# Mutations in a minibinder against anaerobic ribonucleoside-triphosphate reductase-activating protein

The target is the anaerobic ribonucleoside-triphosphate reductase-activating protein from Acholeplasmataceae.

Target sequence: MKIRIAGVIKESIVDGPGIRFVVFTQGCPFNCPGCHNTNTHDFLGGKLIDIKTIIEDIKRQKMLRGLTISGGEPLMQTEACLEIVKGVKPFLTDIIVYTGFTWEEICNQLPTNPQLTELLHQIDYLIEGRYLETERDLSLKYRGSRNQRIIDVAKTLEIGKIFIKDFD

Starting binder, the initial reference: MSREEEIRREAERLAPILRRSVERAMARHGVKDPEELEEIIRRVYKVFVKSLSRRLPHPLLLAAAEEFVDRLIEERRRR

Folding the sequences together gives this model.
């Protein structure tokens, strides 16, 4: 199975807590004004890579707390993201996915998208929502605009109400 | 080897992590001017201290991070 990626960062401290391996997926349907990841937007850009290569690279990193999947829009490649997550989850503390979709938009898709449903059960945190330049705030951790939310997925699914995660 | 040499070696090991993280934070926020850059660098440094000093509680790592932040701020002053 292959995934189209813009690239990876093997060690980041700003895409979630601790040291994280970050995968930047290629392709994004949202043209958010002020987006600084525009190199990830073209669905024909980046490169196709076997997910096994990414999984092995993650397993070689000794200092990782977790995996973050970001880029363009990871949920345009949900199956590949799910298989990467399943391959590395036993070796990591937590999994984070960024998405331009809101939690509410994702929930509307769950009845007809079993792979997305499974992905939510496999990840720990979802950083969701489109970047909005009018909500820009330099003080925010791991997100660029105030409208975006960091969701504890397991607790949210358990209680049926959005549970916001604070990494302070 | 002296304590000072160990600090320099750790700064060289940490520089790629901090540099890439600063660049990611700059991109996330669309840094517009030098005051915003300084704020981003200071915030990345605070995250580094919280994340790495607890996992790697070595005084040399903290000193190395401070030295890296100082050099990055100086490098980014107006040219």

All structures and outcomes described here are computed predictions, not measurements.

## A to L at position 27 and E to L at position 36

The model predicts impaired binding for this mutant. In the reference, binder A27 grazes target H36, while binder E36 forms a salt bridge with target R136 and rests against L138. Leucine cannot pair with arginine, a possible cause, but the mutant is not placed reliably enough to reveal its contacts.

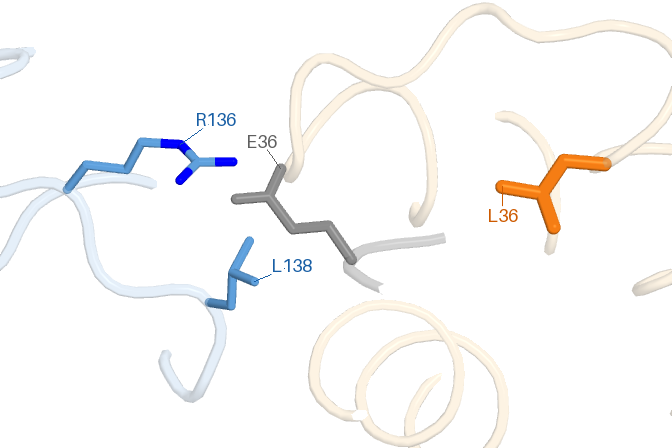
E to L at position 36, overlaid on the reference pose, with the old side chain gray, the new one orange and target R136 and L138 blue. Dashes in these pictures mark polar contacts in a single prediction; the text goes by what most predictions agree on, which may be fewer bonds.

## S to M at position 21 and V to W at position 44

The modelled interface after these mutations is plausibly far less stable. Binder S21 hydrogen-bonds to the backbone of target I13, and both S21 and V44 lie against target V14. No dependable pose emerges, but methionine lacks the hydroxyl, and either larger side chain could crowd this target loop.

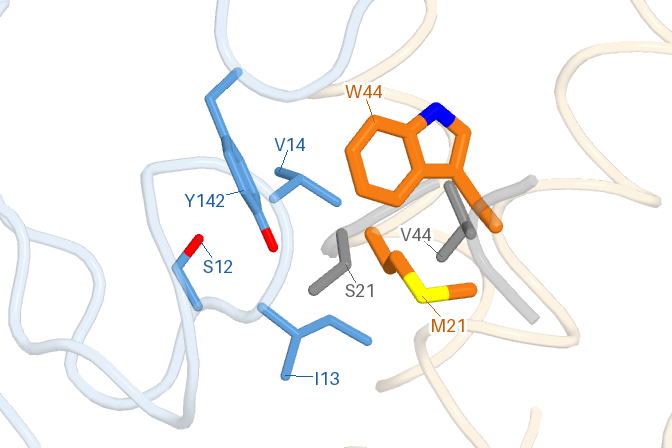
S to M at position 21 and V to W at position 44, near target I13 and V14.

## E to Q at position 36 and K to R at position 50

This pair seems to hurt predicted binding. Glutamine keeps the shape of binder E36 but loses the charge that complements target R136, whereas binder K50 has no lasting contact. The lost charge is the likelier cause, although the mutant's placement is uncertain.

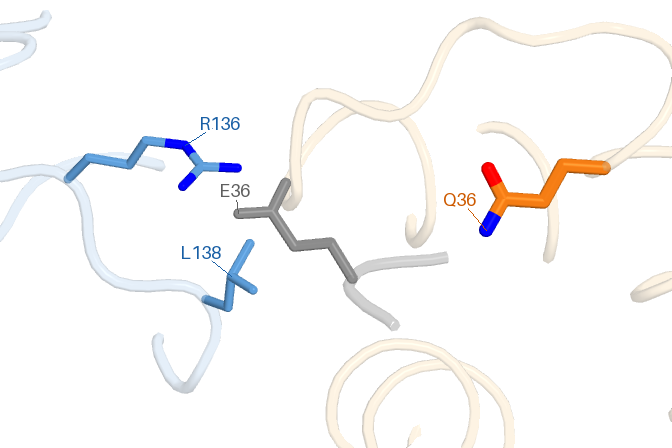
E to Q at position 36, overlaid on the reference pose beside target R136 and L138.

## K to Q at position 32 and K to L at position 50

Relative to the reference, this mutant reduces predicted binding. K32, in a binder loop, forms a salt bridge with target E133 that neutral glutamine cannot reproduce. The new contacts are unresolved, and an indirect effect from position 50 remains possible.

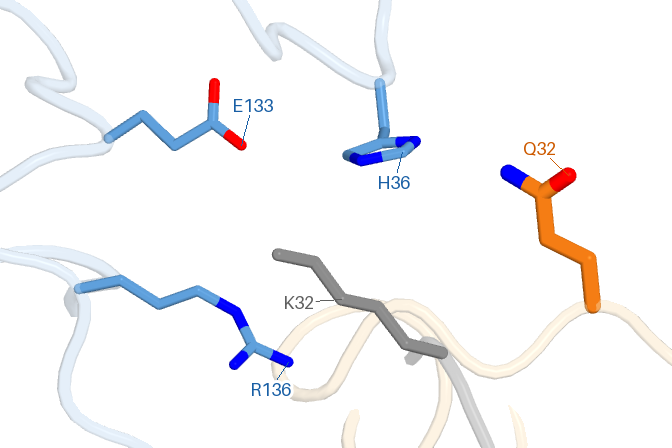
K to Q at position 32, overlaid on the reference pose near target H36, E133 and R136.

## I to R at position 40 and R to H at position 55

In the model, this mutant seems to bind far less strongly than the reference. Binder I40 originally meets target L138, and binder R55 meets target M63. Arginine may bring an unwelcome charge to the former contact, and histidine may fall short of the latter, but no reliable pose confirms either.

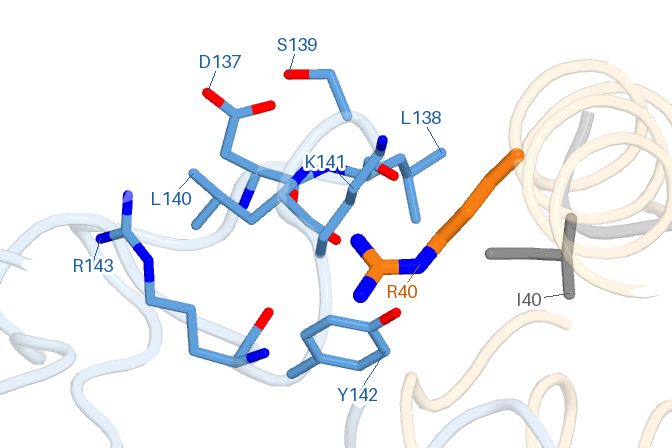
I to R at position 40, overlaid on the reference pose along target D137 to R143.

## R to F at position 24 and L to R at position 56

These mutations are expected to weaken the complex greatly. Binder R24 lies against target I9 and F24 while pairing with D15; binder L56 has no stable partner. Phenylalanine offers nonpolar surface but no charge for the aspartate, which may explain the loss, though the new arrangement is undetermined.

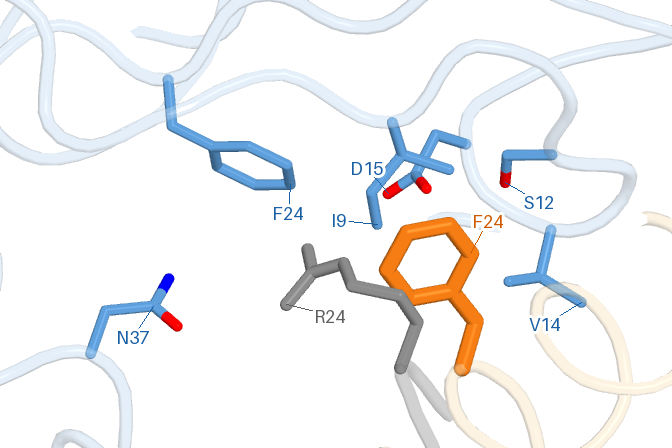
R to F at position 24, overlaid on the reference pose near target I9, D15 and F24.

## A to G at position 27 and F to V at position 48

The model returns impaired binding for this pair, without a trustworthy pose. Binder F48 covers target I13, which the smaller valine may not reach. Glycine at position 27 could also loosen the binder's first helix.

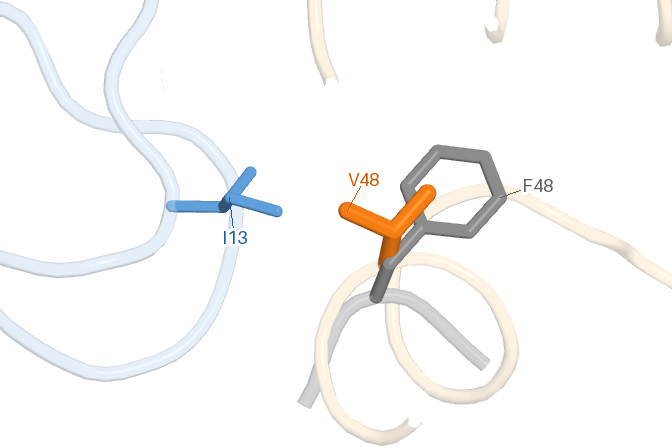
F to V at position 48, beside target I13.

## E to L at position 36 and F to E at position 48

The computed interface is plausibly much less stable after these mutations. Leucine again forfeits the salt bridge to target R136, and glutamate puts a charge where a ring met nonpolar target I13. Both look unfavorable, although the mutant's geometry is unsettled.

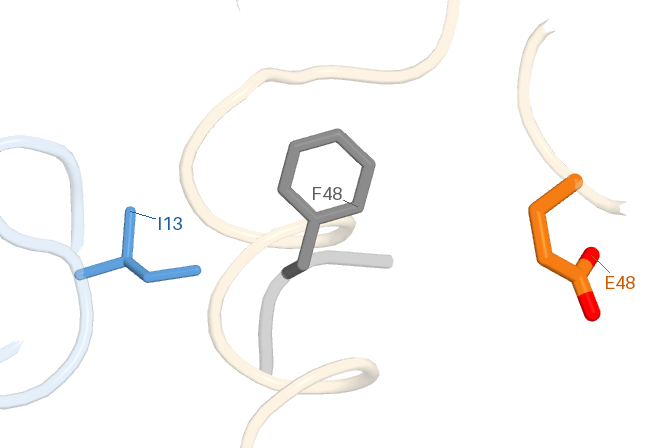
F to E at position 48, overlaid on the reference pose beside target I13.

## E to S at position 36 and R to Q at position 43

This combination appears to hurt modelled binding. Serine lacks the charge and reach with which binder E36 engages target R136 and L138, and glutamine shortens the side chain lying against target S139. Their contributions cannot be separated, and the pose is unclear.

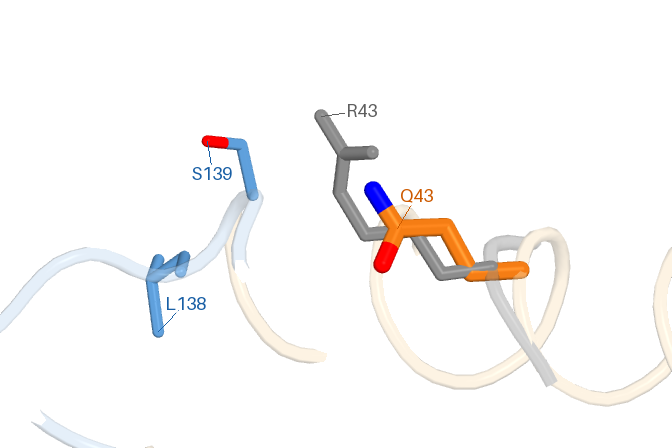
R to Q at position 43, near target L138 and S139.

## H to L at position 29 and V to F at position 44

The predicted effect of this mutant is to reduce binding. Binder H29 touches target L138 and bonds to R136 through its own backbone, which leucine could in principle still do. Phenylalanine, like tryptophan earlier, may be too bulky beside target V14, but there is no firm pose to check.

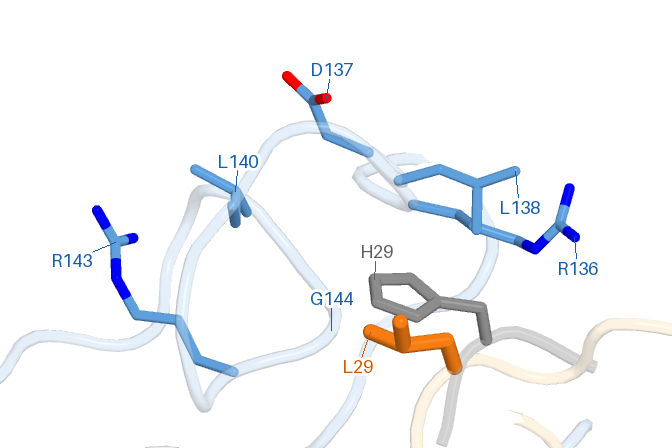
H to L at position 29, near target R136, L138 and R143.

## E to L at position 36 and R to Y at position 43

This mutant seems, by prediction, to bind much less strongly than the reference. The charge facing target R136 is again removed, and a rigid ring replaces the flexible arginine beside target S139. Its contacts are unknown, but the larger loss than with the first L36 mutant hints that tyrosine fits poorly.

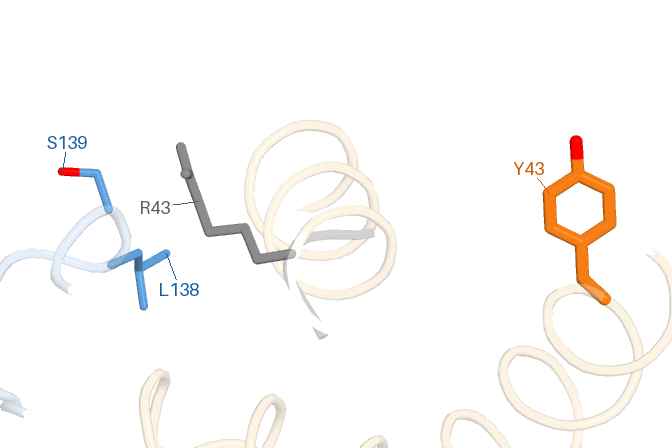
R to Y at position 43, overlaid on the reference pose near target L138 and S139.

## E to A at position 10 and S to E at position 51

These mutations are expected to strengthen the complex, and the mutant becomes the reference. Binder S51 only brushes target G18, whereas the longer E51 settles against it and hydrogen-bonds to its backbone, which glycine leaves accessible. Position 10 has no persistent contact before or after, so E51 is the likelier contributor, though it is not tested alone.

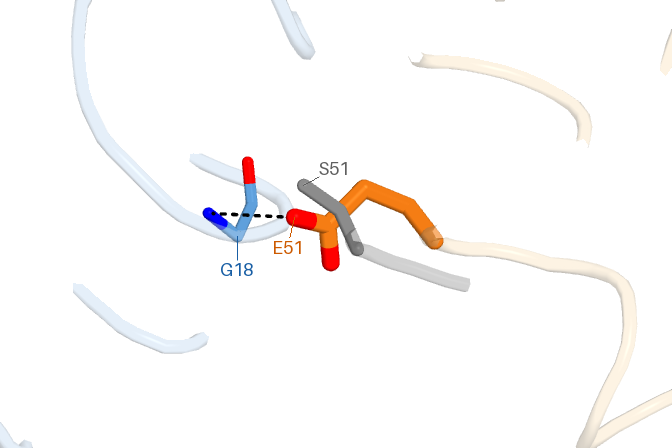
S to E at position 51, beside target G18.

## R to V at position 43 and E to R at position 51

The model predicts severely impaired binding for this pair. Binder V43 merely skims target residues 138 to 141, where R43 rested on S139. Binder R51 leaves target G18 for the backbone of F167 and approaches the like-charged K141. Repulsion and lost packing may outweigh gains such as a salt bridge between binder R20 and target E11.

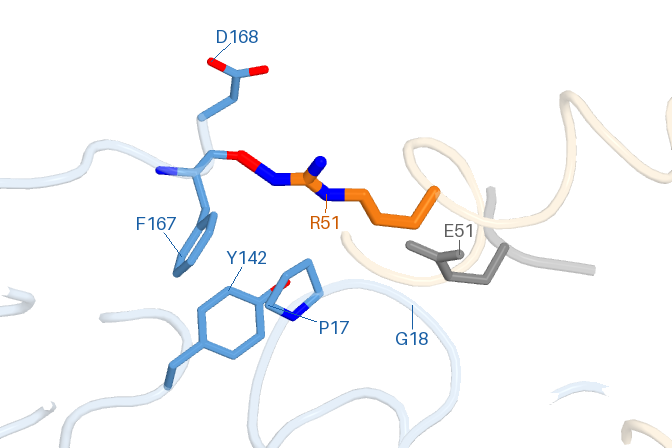
E to R at position 51, near target G18 and F167.

## R to P at position 43 and L to I at position 52

After these mutations, the predicted interface is plausibly far less stable. Binder P43 contacts target S139 and K141, but proline may distort the second helix, and I52 loses leucine's contact with target I19. Binder R28 also parts from target Y98, Y142 and R143 and bonds to H36, suggesting a wider rearrangement.

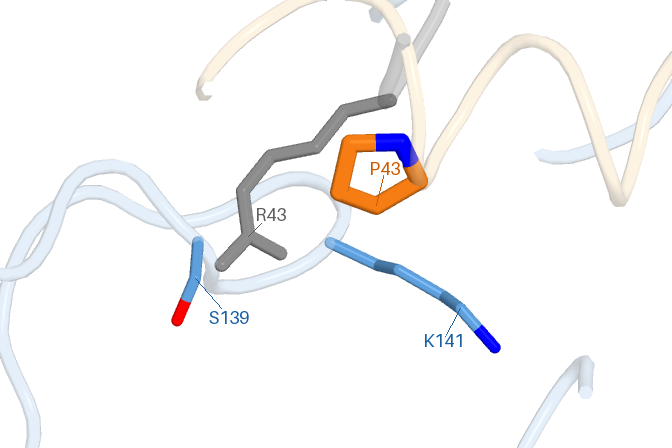
R to P at position 43, near target S139 and K141, with the old binder overlaid on the new pose.

## R to F at position 55 and V to K at position 69

This pair seems to help predicted binding, and both mutations enter the reference. Where binder R55 touched only target M63, F55 also reaches I19, and binder L52 now meets M63 too. An aromatic ring probably suits this nonpolar patch better than a charged side chain. Position 69 makes no regular contact either way, though an indirect contribution is possible.

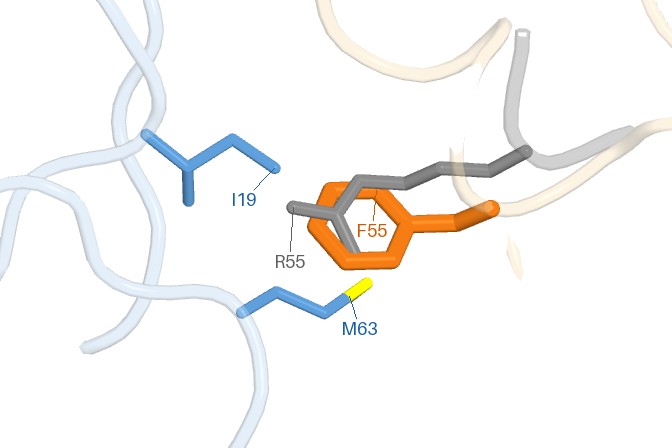
R to F at position 55, beside target I19 and M63.

## H to Q at position 29 and E to R at position 39

Compared with the reference, this mutant reduces computed binding. Binder Q29 keeps histidine's contacts and adds hydrogen bonds to the target backbone at L140 and R143. Binder R39 newly grazes target L138, and binder R43 bonds to that residue's backbone. Binder E51 loses its bond to target G18, but overall the contacts do not explain the decline.

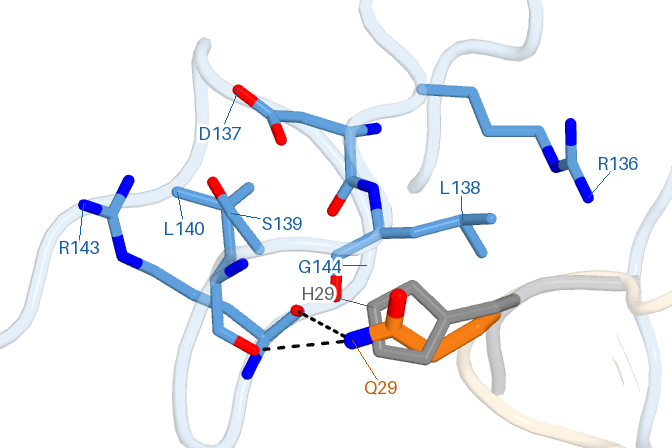
H to Q at position 29, near target R136, L138, L140 and R143.

## F to Y at position 48 and E to N at position 51

The modelled mutant seems to bind far less strongly than the reference. Binder Y48 still meets target I13, and N51 keeps the bond to target G18, so that bond alone appears insufficient. Position 51 loses contact with target I13, as does binder L52 with target M63, although these modest changes hardly explain so large a drop.

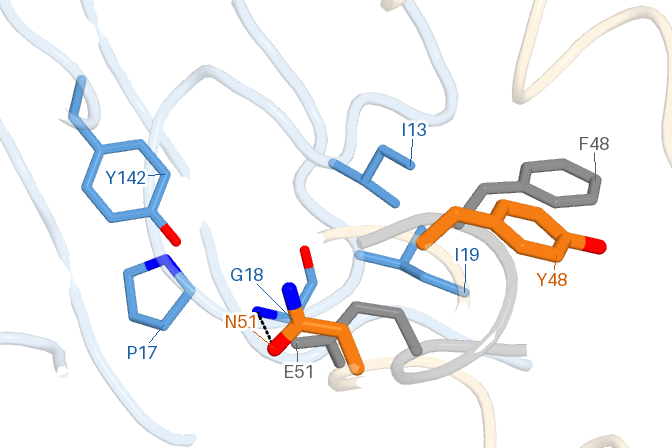
F to Y at position 48 and E to N at position 51, near target I13, G18 and I19.

## M to E at position 26 and A to S at position 65

These mutations are expected to strengthen the complex greatly, and both are kept. Neither position holds a steady contact with the target before or after. Binder R43 gains a hydrogen bond to the backbone of target L138, but so does the less favorable Q29 mutant, and the contacts leave the improvement unexplained.

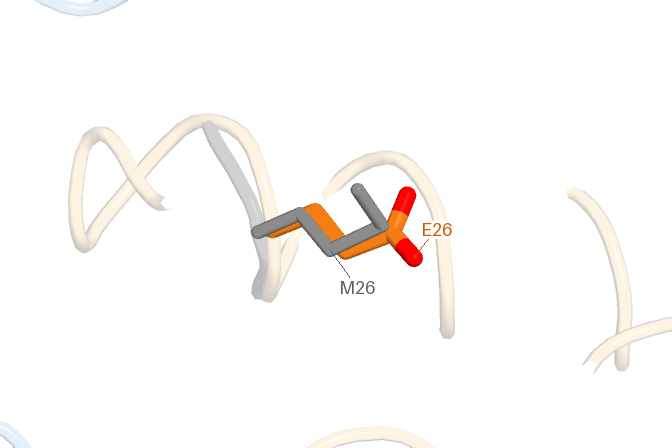
M to E at position 26, with no target residue close enough to draw.

## The resulting design and the target's preferences

The best design, predicted to bind far better than the start, carries A10, E26, E51, F55, S65 and K69.

Its sequence: MSREEEIRRAAERLAPILRRSVERAEARHGVKDPEELEEIIRRVYKVFVKELSRFLPHPLLLAASEEFKDRLIEERRRR

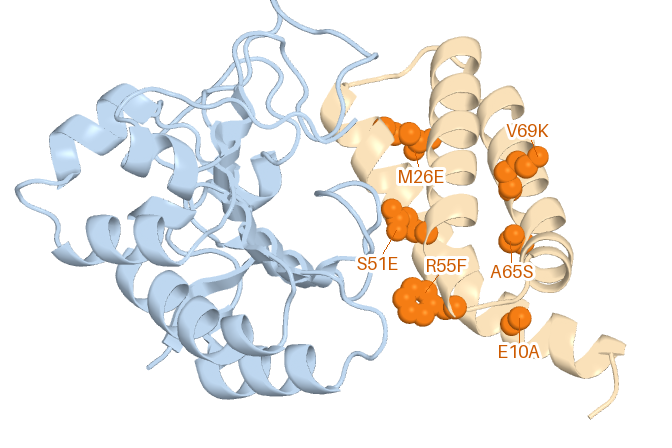
The whole complex, with the target pale blue, the binder pale orange and side chains that differ from the start as orange spheres.

Because mutations come in pairs, preferences at single positions are inferences. On the binder's first helix, the predictions favor a small hydrogen-bonding residue at position 21 for the target I13 backbone, arginines at 24 and 28 for target D15, and histidine retained at 29 beside target L138. On the second, they favor glutamate at 36 for target R136, arginine at 43 near target L138 and glutamate at 51 against target I13 and G18. Nonpolar side chains complete this face: compact V44 on target V14, V47 and F48 on target I13, and L52 and F55 on target I19 and M63.

The predictions disfavor removing the charge at binder positions 24 or 36, adding bulk at 21 or 44, introducing charge at 40 or 48, replacing R43, and shortening E51 or reversing its charge.